The target was the flagellar protein FlgN from Bacillaceae.

Target sequence: MEALKKLKQTMETMVDAHTRLLDLAKKKRTILVEGNNKELQSLIYRESSCADEIQKLEQERKRYVQEYLLHKGFSGHSFTLEELMKIQDDPTSKTSILFIAKQLRVLIQEITNLNENNQQLIETSLSYLQYSIGMHVRKEPAIGYGPKAGNRFANLLDAKI

Starting minibinder: MEELIKLLKKAVAAVEAENDEEYKKAYEDFVEEYEELKEEIEDDDDFDKPIFLIFNGFYVNSLIIHLLILIQRKLQ

The predicted pose of the binder on its target:
């Protein structure tokens, strides 16, 4: 089965690409803490390149799923992996693909968690800089400046970002 | 995603033009649009939705980092 073999190969490549992206996300945390803007810009480029690769691989995965479904006489716009495995007859291919899918789900969860943590660091840094701009141009009264009446702009950004 | 990039480009241009009001508006619009995008993507597809979110999340973070660096330069 040519389409199913290509699907498996594409998913194996996706595991490799996600592993590389996870490593970059771990390095990003370190570089954000160090504040090295040159290294950060270089890392962002590498992350974007890896993310572009992953997006292309996902399009390939969907294409090979559609090719397999067409070969099996099913016509549809999309099937989940679980739906695909219900109609798939080869136990060896099924076991292999489900194992790779499990690896991919773990990687996706780890990347998602780390990206959220990194985003919090970036948002905190941005809030500090935005607050610093506001303090430069703002005339602040001595009284009436409480927690709720604090810098609304900075508090809003902290809460949303 | 195209709208998010457009809004963040407006924010970058506003920083370069030293226009605080345009920056504030563009960034607030960006945050609102990003939150709407996340809510619209609720499908529980195996990989398509999670990978789409990872892809968009990294691109958004890259653009925000670029904005952060530009603001740091203005404070120096």
């Amino acid at each position: 089965m040519e389409a199913l073999k290509k699907l498996k190969q594409t998913m194996e490549t996706m595991v490799d690409a996600h592993t590389r992206l996870l490593d970059l996300a771990k390095k990003k945390r370190t570089i954000l803490v160090e504040g090295n803007n040159k290294e950060l810009q270089s890392l962002i480029y590498r992350e974007s390149s890896c993310a572009d690769e992953i997006q292309k691989l996902e399009q390939e995965r969907k294409r090979y799923v559609q090719e397999y479904l067409l070969h099996k006489g099913f016509s549809g716009h999309s099937f989940t992996l679980e739906e695909l495995m219900k109609i798939q007859d080869d136990p060896t291919s099924k076991t292999s693909i489900l194992f790779i899918a499990k690896q991919l789900r773990v990687l996706i969860q780890e990347i998602t968690n780390l990206n959220e943590n990194n985003q919090q660091l970036i948002e905190t840094s941005l809030s500090y800089l935005q607050y610093s701009i506001g303090m430069h141009v703002r005339k602040e009264p001595a009284i009436g400046y409480g927690p709720k009446a604090g810098n609304r702009f900075a508090n809003l950004l902290d809460a949303k970002i | 995603m195209e709208e998010l990039i457009k809004l963040l480009k407006k924010a970058v241009a506003a920083v370069e033009a030293e226009n605080d009001e345009e920056y504030k508006k563009a960034y607030e619009d960006f945050v609102e649009e990003y939150e709407e995008l996340k809510e619209e993507i609720e499908d529980d597809d195996d990989f398509d939705k999670p990978i789409f979110l990872i892809f968009n999340g990294f691109y958004v973070n890259s653009l925000i980092i670029h904005l952060l660096i530009l603001i740091q330069r203005k404070l120096q």

All structures and binding outcomes here were predicted from modeled complexes, and none was measured.

## Variant 1: the loop and helix 3

With D46E+I51L+F55L, the binder's predicted hold on the target was essentially unchanged. In the loop, E46 kept the salt bridge to target R105 but lost the contacts with target T80 and L81. On helix 3, L51 moved from target E58 to target I54 as the binder shifted, and L55 still met target A51. The starting design remained the current lead.

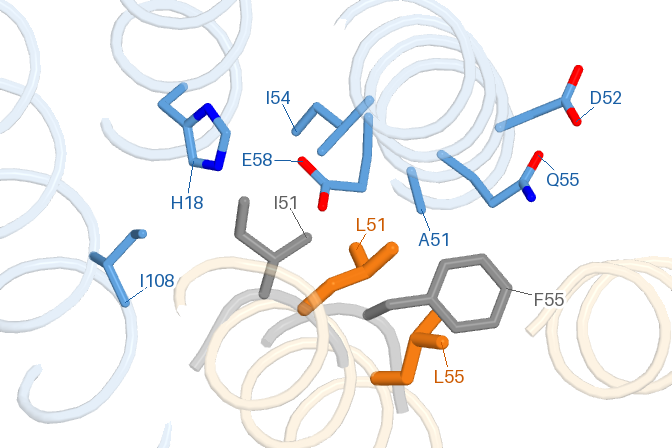
I51L and F55L near target A51, I54 and E58, with old side chains gray, new ones orange and target residues blue. Only one of the repeated predictions is pictured each time, with dashes for its possible hydrogen bonds; the text counts only contacts that most of the models share.

## Variant 2: methionine in the loop

If tested, Y34F+D46M+Y59F would be expected to fall behind the current lead. No reliable binding arrangement emerged. Neither tyrosine had made steady contact, whereas binder D46 had paired with target R105. Methionine cannot form that salt bridge, a possible but unisolated cause.

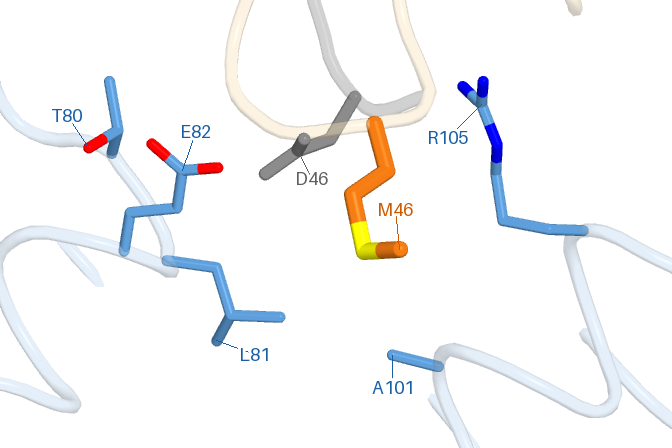
D46M near target T80, L81 and R105.

## Variant 3: a ring at position 51

Introducing I51F into the binder lowered its predicted affinity and left its placement uncertain. The isoleucine had rested against target E58. Since leucine had been tolerated in variant 1, the larger, rigid ring was probably a poor fit.

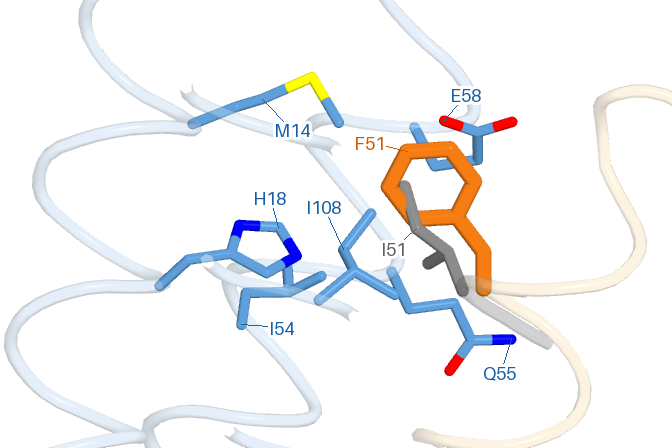
I51F near target H18, I54 and E58.

## Variant 4: exchanging aromatic residues

Here Y27E+F55L+F58W kept predicted binding steady. Binder F58 had contacted target L21, E47 and I111. In a shifted complex, W58 hydrogen-bonded to target E47 and lay against S48 and A51. Binder L55 added target I54 and Q55, while E27 on helix 2 only grazed the target. These exchanges were not retained.

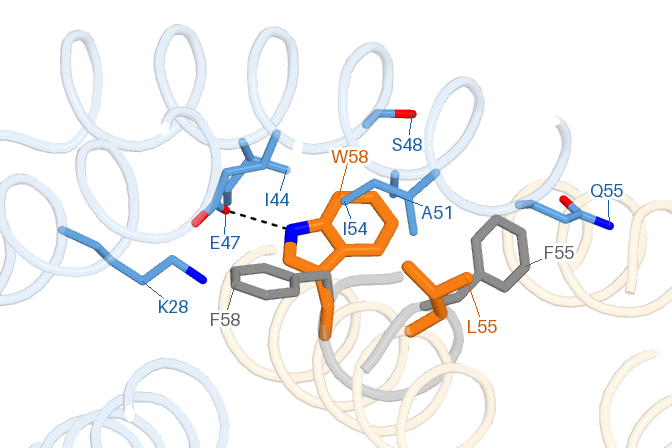
F58W and F55L near target E47, S48, A51 and Q55.

## Variant 5: tryptophan on helix 2

The next substitution was Y27W. It made no appreciable difference to predicted binding. The tyrosine had lacked a steady partner, while the tryptophan reached target K160 and the repositioned binder brought I71 against target I133. Added contacts alone did not displace the current lead.

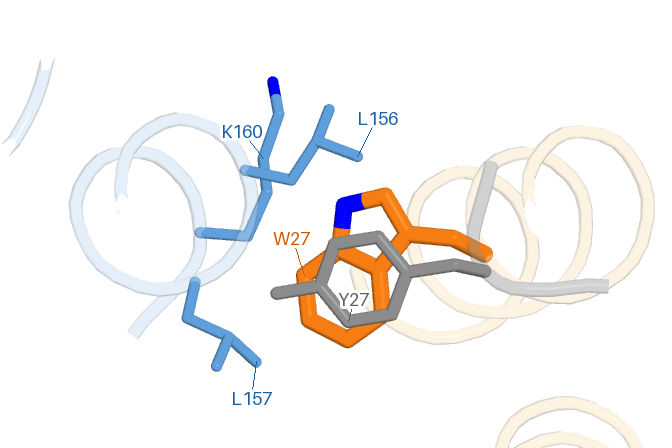
Y27W near target L156, L157 and K160, with the old binder laid onto the new pose.

## Variant 6: the far end of helix 3

With N61E+I69H+I71L+L75I, the modeled hold on the target loosened, and the complex was poorly defined. Binder N61 had sat against target Q119 and I122, and I69 against target N37 and Q41; the other two positions had been peripheral. A partly buried charge at 61 or a more polar residue at 69 may have been costly.

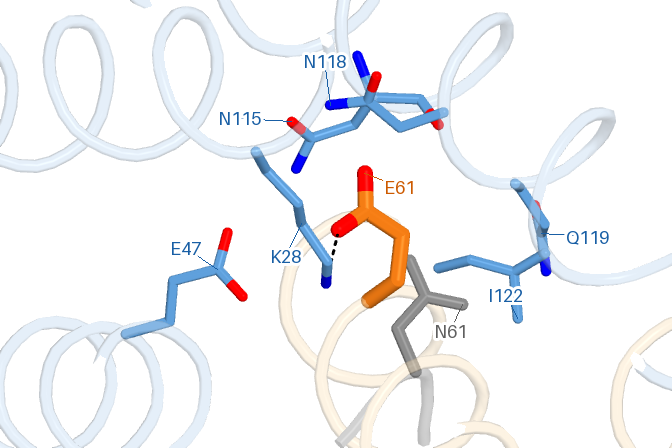
N61E near target N115, Q119 and I122.

## Variant 7: changing size and polarity

If tested, Y59N+N61L+I65Y+Q72N should trail the current lead, according to the prediction. The binder found no dependable position. Its I65 had nestled among target L40, I44 and I122, where tyrosine might crowd, and the shorter N72 might miss the hydrogen bond that Q72 had made to target N37. Neither effect was isolated.

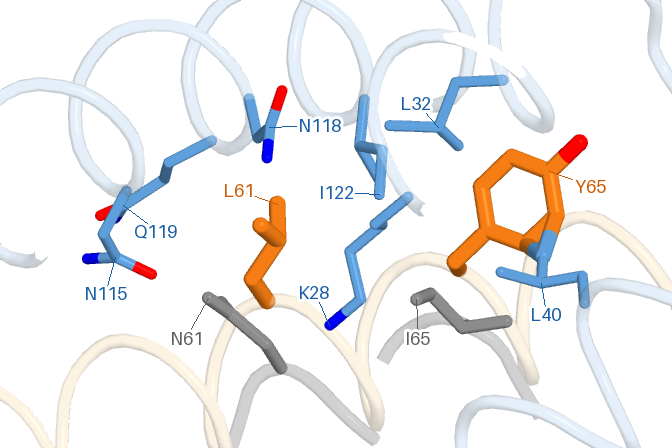
N61L and I65Y near target L40, Q119 and I122.

## Variant 8: valine at position 58

Introducing F58V raised the binder's predicted affinity. Valine gave up the ring's contacts with target L21 and I111, kept E47 and added A51. The binder shifted, bringing its L67 onto target L126. A small side chain may have let helix 3 seat better, although tryptophan had been tolerated in variant 4. This design became the current lead.

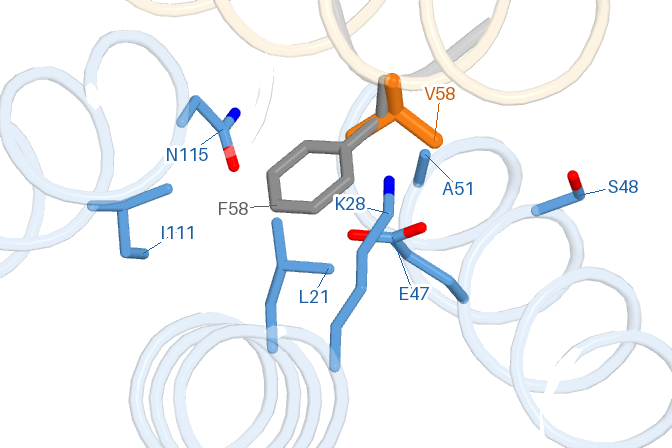
F58V near target L21, E47, A51 and I111.

## Variant 9: a longer acid

Here D48E left predicted binding steady. Both acids formed a salt bridge with target K62, and glutamate avoided the aspartate's close approach to the like-charged target E58. That apparent relief brought no clear benefit, and the current lead stood.

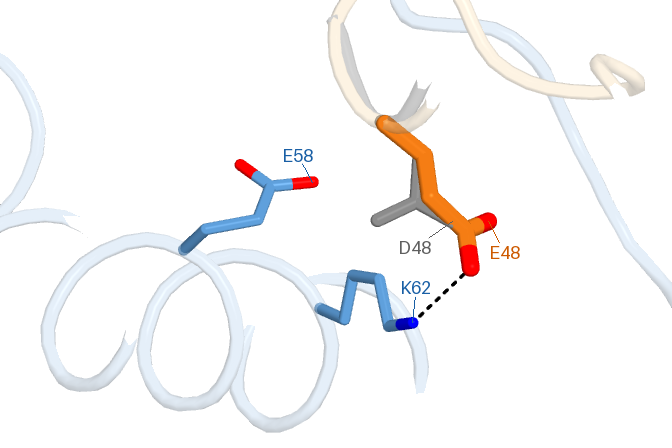
D48E near target E58 and K62.

## Variant 10: the hydrophobic face of helix 3

The next variant carried F47T+I51V+I54L+I65M. The combination hurt predicted binding. Binder F47 had filled a pocket lined by target M11, R61, L81, A101, L104, R105 and I108; in the shifted complex, threonine touched only T80. Binder V51 also lost target H18 and I108. Although L54 and M65 gained neighbors, the vacated pocket plausibly mattered more.

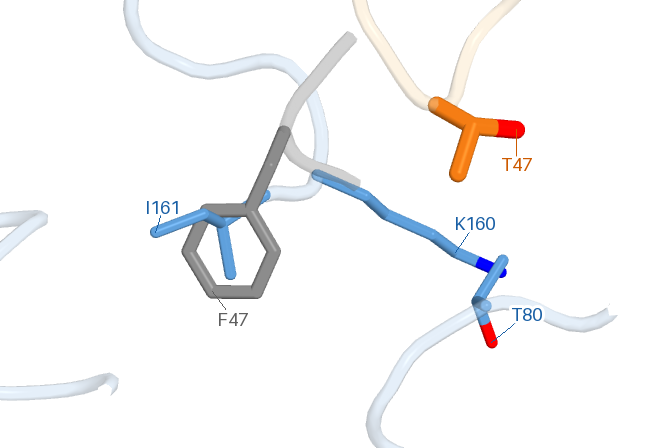
F47T near target T80, K160 and I161, with the old binder laid onto the new pose.

## Variant 11: a substitution in each of three places

With A14L+Y59H+Q72V, the predicted hold loosened sharply, and no credible complex formed. In the current lead, binder Y59 hydrogen-bonded to target D52 and Q72 to target N37. Valine cannot make such a bond, and histidine has less reach than tyrosine. Binder A14 had no steady target contact, so leucine in helix 1 might instead have disturbed the fold.

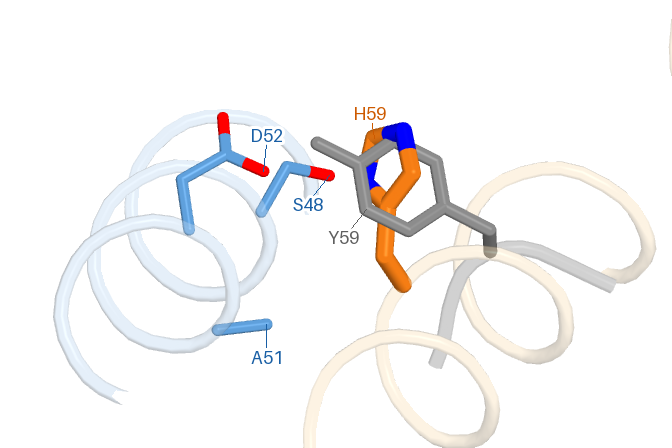
Y59H near target S48, A51 and D52, with the variant laid onto the earlier design's pose.

## Variant 12: helix 2 and position 47

If tested, Y23W+K24R+Y34W+F47D would be expected to finish far behind the current lead. Its placement was unresolved. Aspartate put a short, charged group where the ring had filled a largely hydrophobic pocket, a likely penalty despite the target arginines nearby. Replacing binder Y23 also removed the hydroxyl available to bond with target Q130.

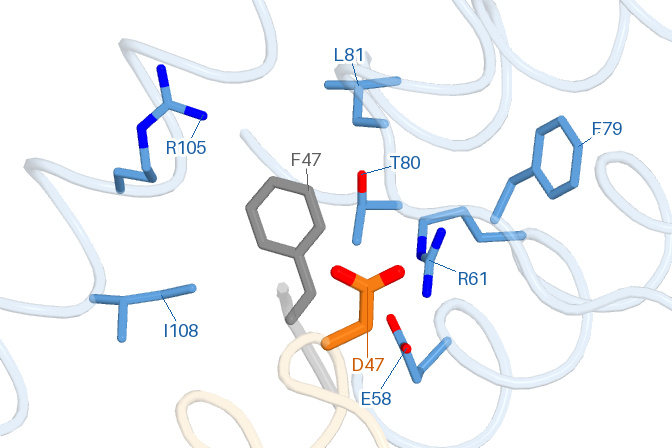
F47D near target R61, L81, R105 and I108.

## Variant 13: a ring at position 71

Introducing I71F left the binder's predicted affinity about the same. Isoleucine had touched target L129, and phenylalanine spread onto L126, I133 and M135 as well. The contacts did not explain why this broader hydrophobic coverage brought no gain, and it was not retained.

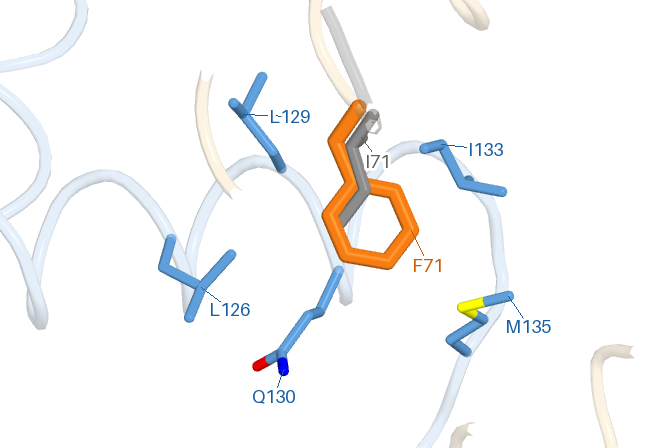
I71F near target L126, L129, I133 and M135.

## Variant 14: charges along helix 3

Here F47E+I54M+N61I+I69K greatly lowered predicted binding, leaving no trustworthy arrangement. Charged side chains replaced binder F47 in its pocket and I69 beside target N37 and Q41. Burying charge costs hydration, and the result fitted the other setbacks involving position 47, though each included further substitutions.

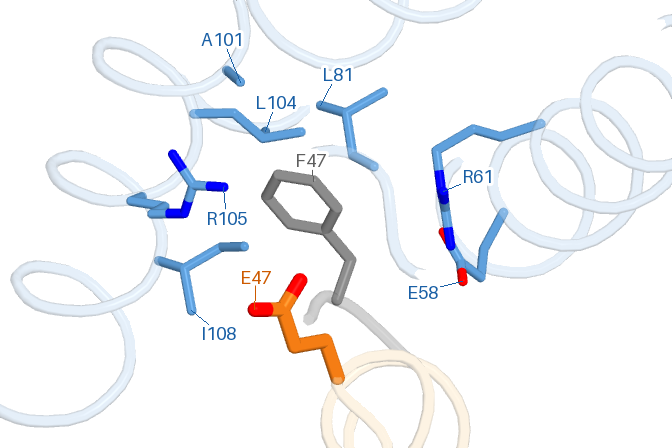
F47E near target R61, L81, L104 and I108, with the variant laid onto the earlier design's pose.

## Variant 15: exchanging nonpolar residues

The next combination was I41V+I64L+I69F. It helped predicted binding. Binder L64 traded target I122 for L126, and F69 added target L40 while keeping N37 and Q41. Loop position 41 stayed clear of the target. Hydrogen bonds also appeared from binder Y27 to target E123 and from binder N61 to the target N115 backbone. Better packing along helix 3 was a reasonable explanation, and all three substitutions entered the current lead.

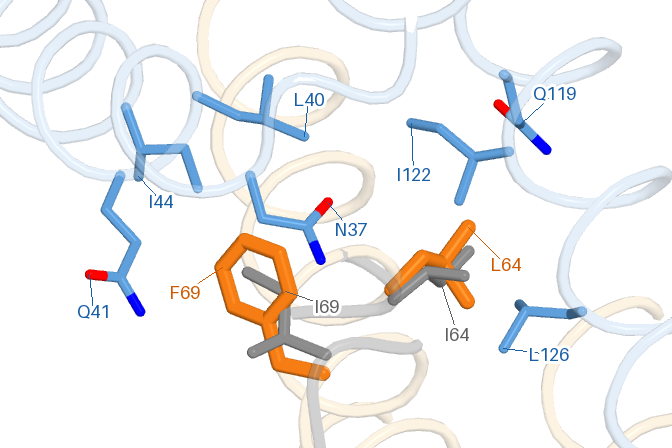
I69F and I64L near target N37, L40, Q41, I122 and L126.

## Variant 16: helix 2 and the first half of helix 3

With Y23F+D48E+G57L+V60F, the predicted hold tightened greatly. Binder G57 had only brushed target N115, and V60 had lacked a steady partner. Now L57 lay across target N115, E116 and Q119, and F60 met Q119. As the binder shifted, its Y27 and Y34 hydrogen-bonded to target Q119 and E116, respectively.

Binder F23 lost target Q130, while E48 kept the bridge to target K62. Since D48E alone had been neutral earlier, the newly covered surface was the likelier source of the gain, helped perhaps by replacing flexible glycine within a helix. All four were carried forward.

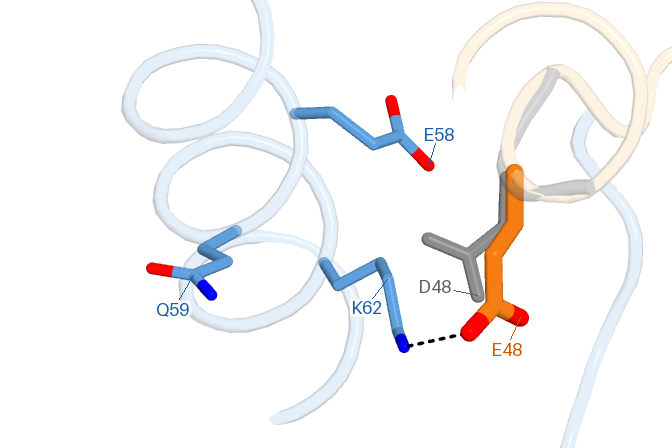
D48E near target E58, Q59 and K62.

## Variant 17: methionine at position 54

If tested, I54M would be predicted to rank behind the current lead. Methionine kept target I108 and I111 and reached target H18, L21 and I54. However, binder F47 lost target L81, P50 lost target I108, and I51 lost target H18. The longer side chain seemed to gain contacts at its neighbors' expense.

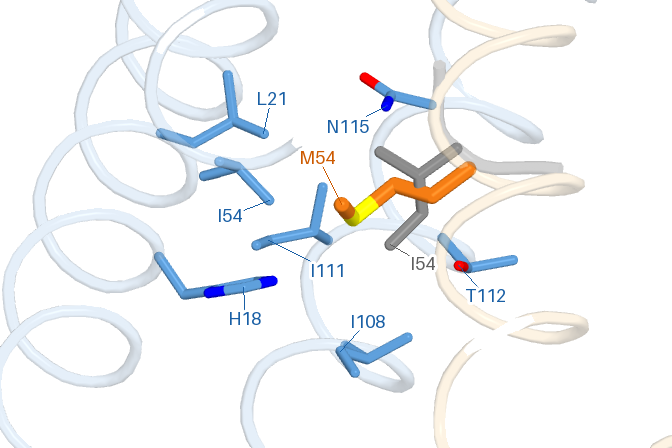
I54M near target H18, L21, I108 and I111.

## Variant 18: helices 1 and 3

Introducing E16D+I54M+V58F+F69K sharply lowered predicted affinity, and the binder could not be placed reliably. The variant repeated the unfavorable methionine, reversed the helpful valine substitution and put a charge where F69 had covered target L40. Binder E16 had made no steady contact. Several penalties probably combined.

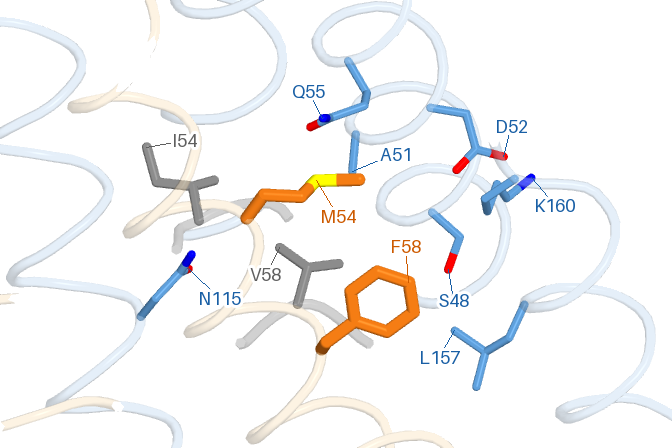
I54M and V58F near target A51, D52 and N115, with the variant laid onto the earlier design's pose.

## What the predictions favored

The best design was variant 16, predicted to bind far better than the start. It carried Y23F+I41V+D48E+G57L+F58V+V60F+I64L+I69F.

Final sequence: MEELIKLLKKAVAAVEAENDEEFKKAYEDFVEEYEELKEEVEDDDDFEKPIFLIFNLVYFNSLLIHLLFLIQRKLQ

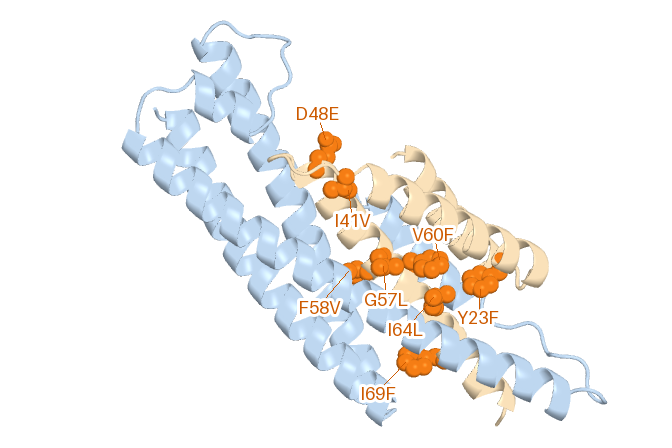
The whole final complex, with the target pale blue, the binder pale orange and side chains that differ from the start as orange spheres.

The predictions favored a long, mostly nonpolar face on binder helix 3. It began with F47 in the pocket around target M11, L81 and L104, followed by aliphatic I51 and I54 against target I108 and compact V58 beside target E47 and A51. Farther along, binder L64, I65, L68 and F69 covered the strip formed by target L40, I44, I122 and L126. Binder L57 and F60 extended the interface over target N115, E116 and Q119, though their benefit was seen only within a combination.

Polar partners bordered this face: binder acids near target K62 and R105, binder Y27, Y34 and Y59 bonding to target Q119, E116 and D52, and binder N61 and Q72 bonding to the target N115 backbone and N37.

The clearest things to avoid were phenylalanine at binder position 51 and methionine at 54. Combined substitutions also argued against small polar or charged residues at 47, lysine or histidine at 69, and replacing N61 or Q72. Larger rings at 27 and 71 added contacts without predicted benefit, suggesting that the fit of the whole helix mattered more than the reach of one side chain.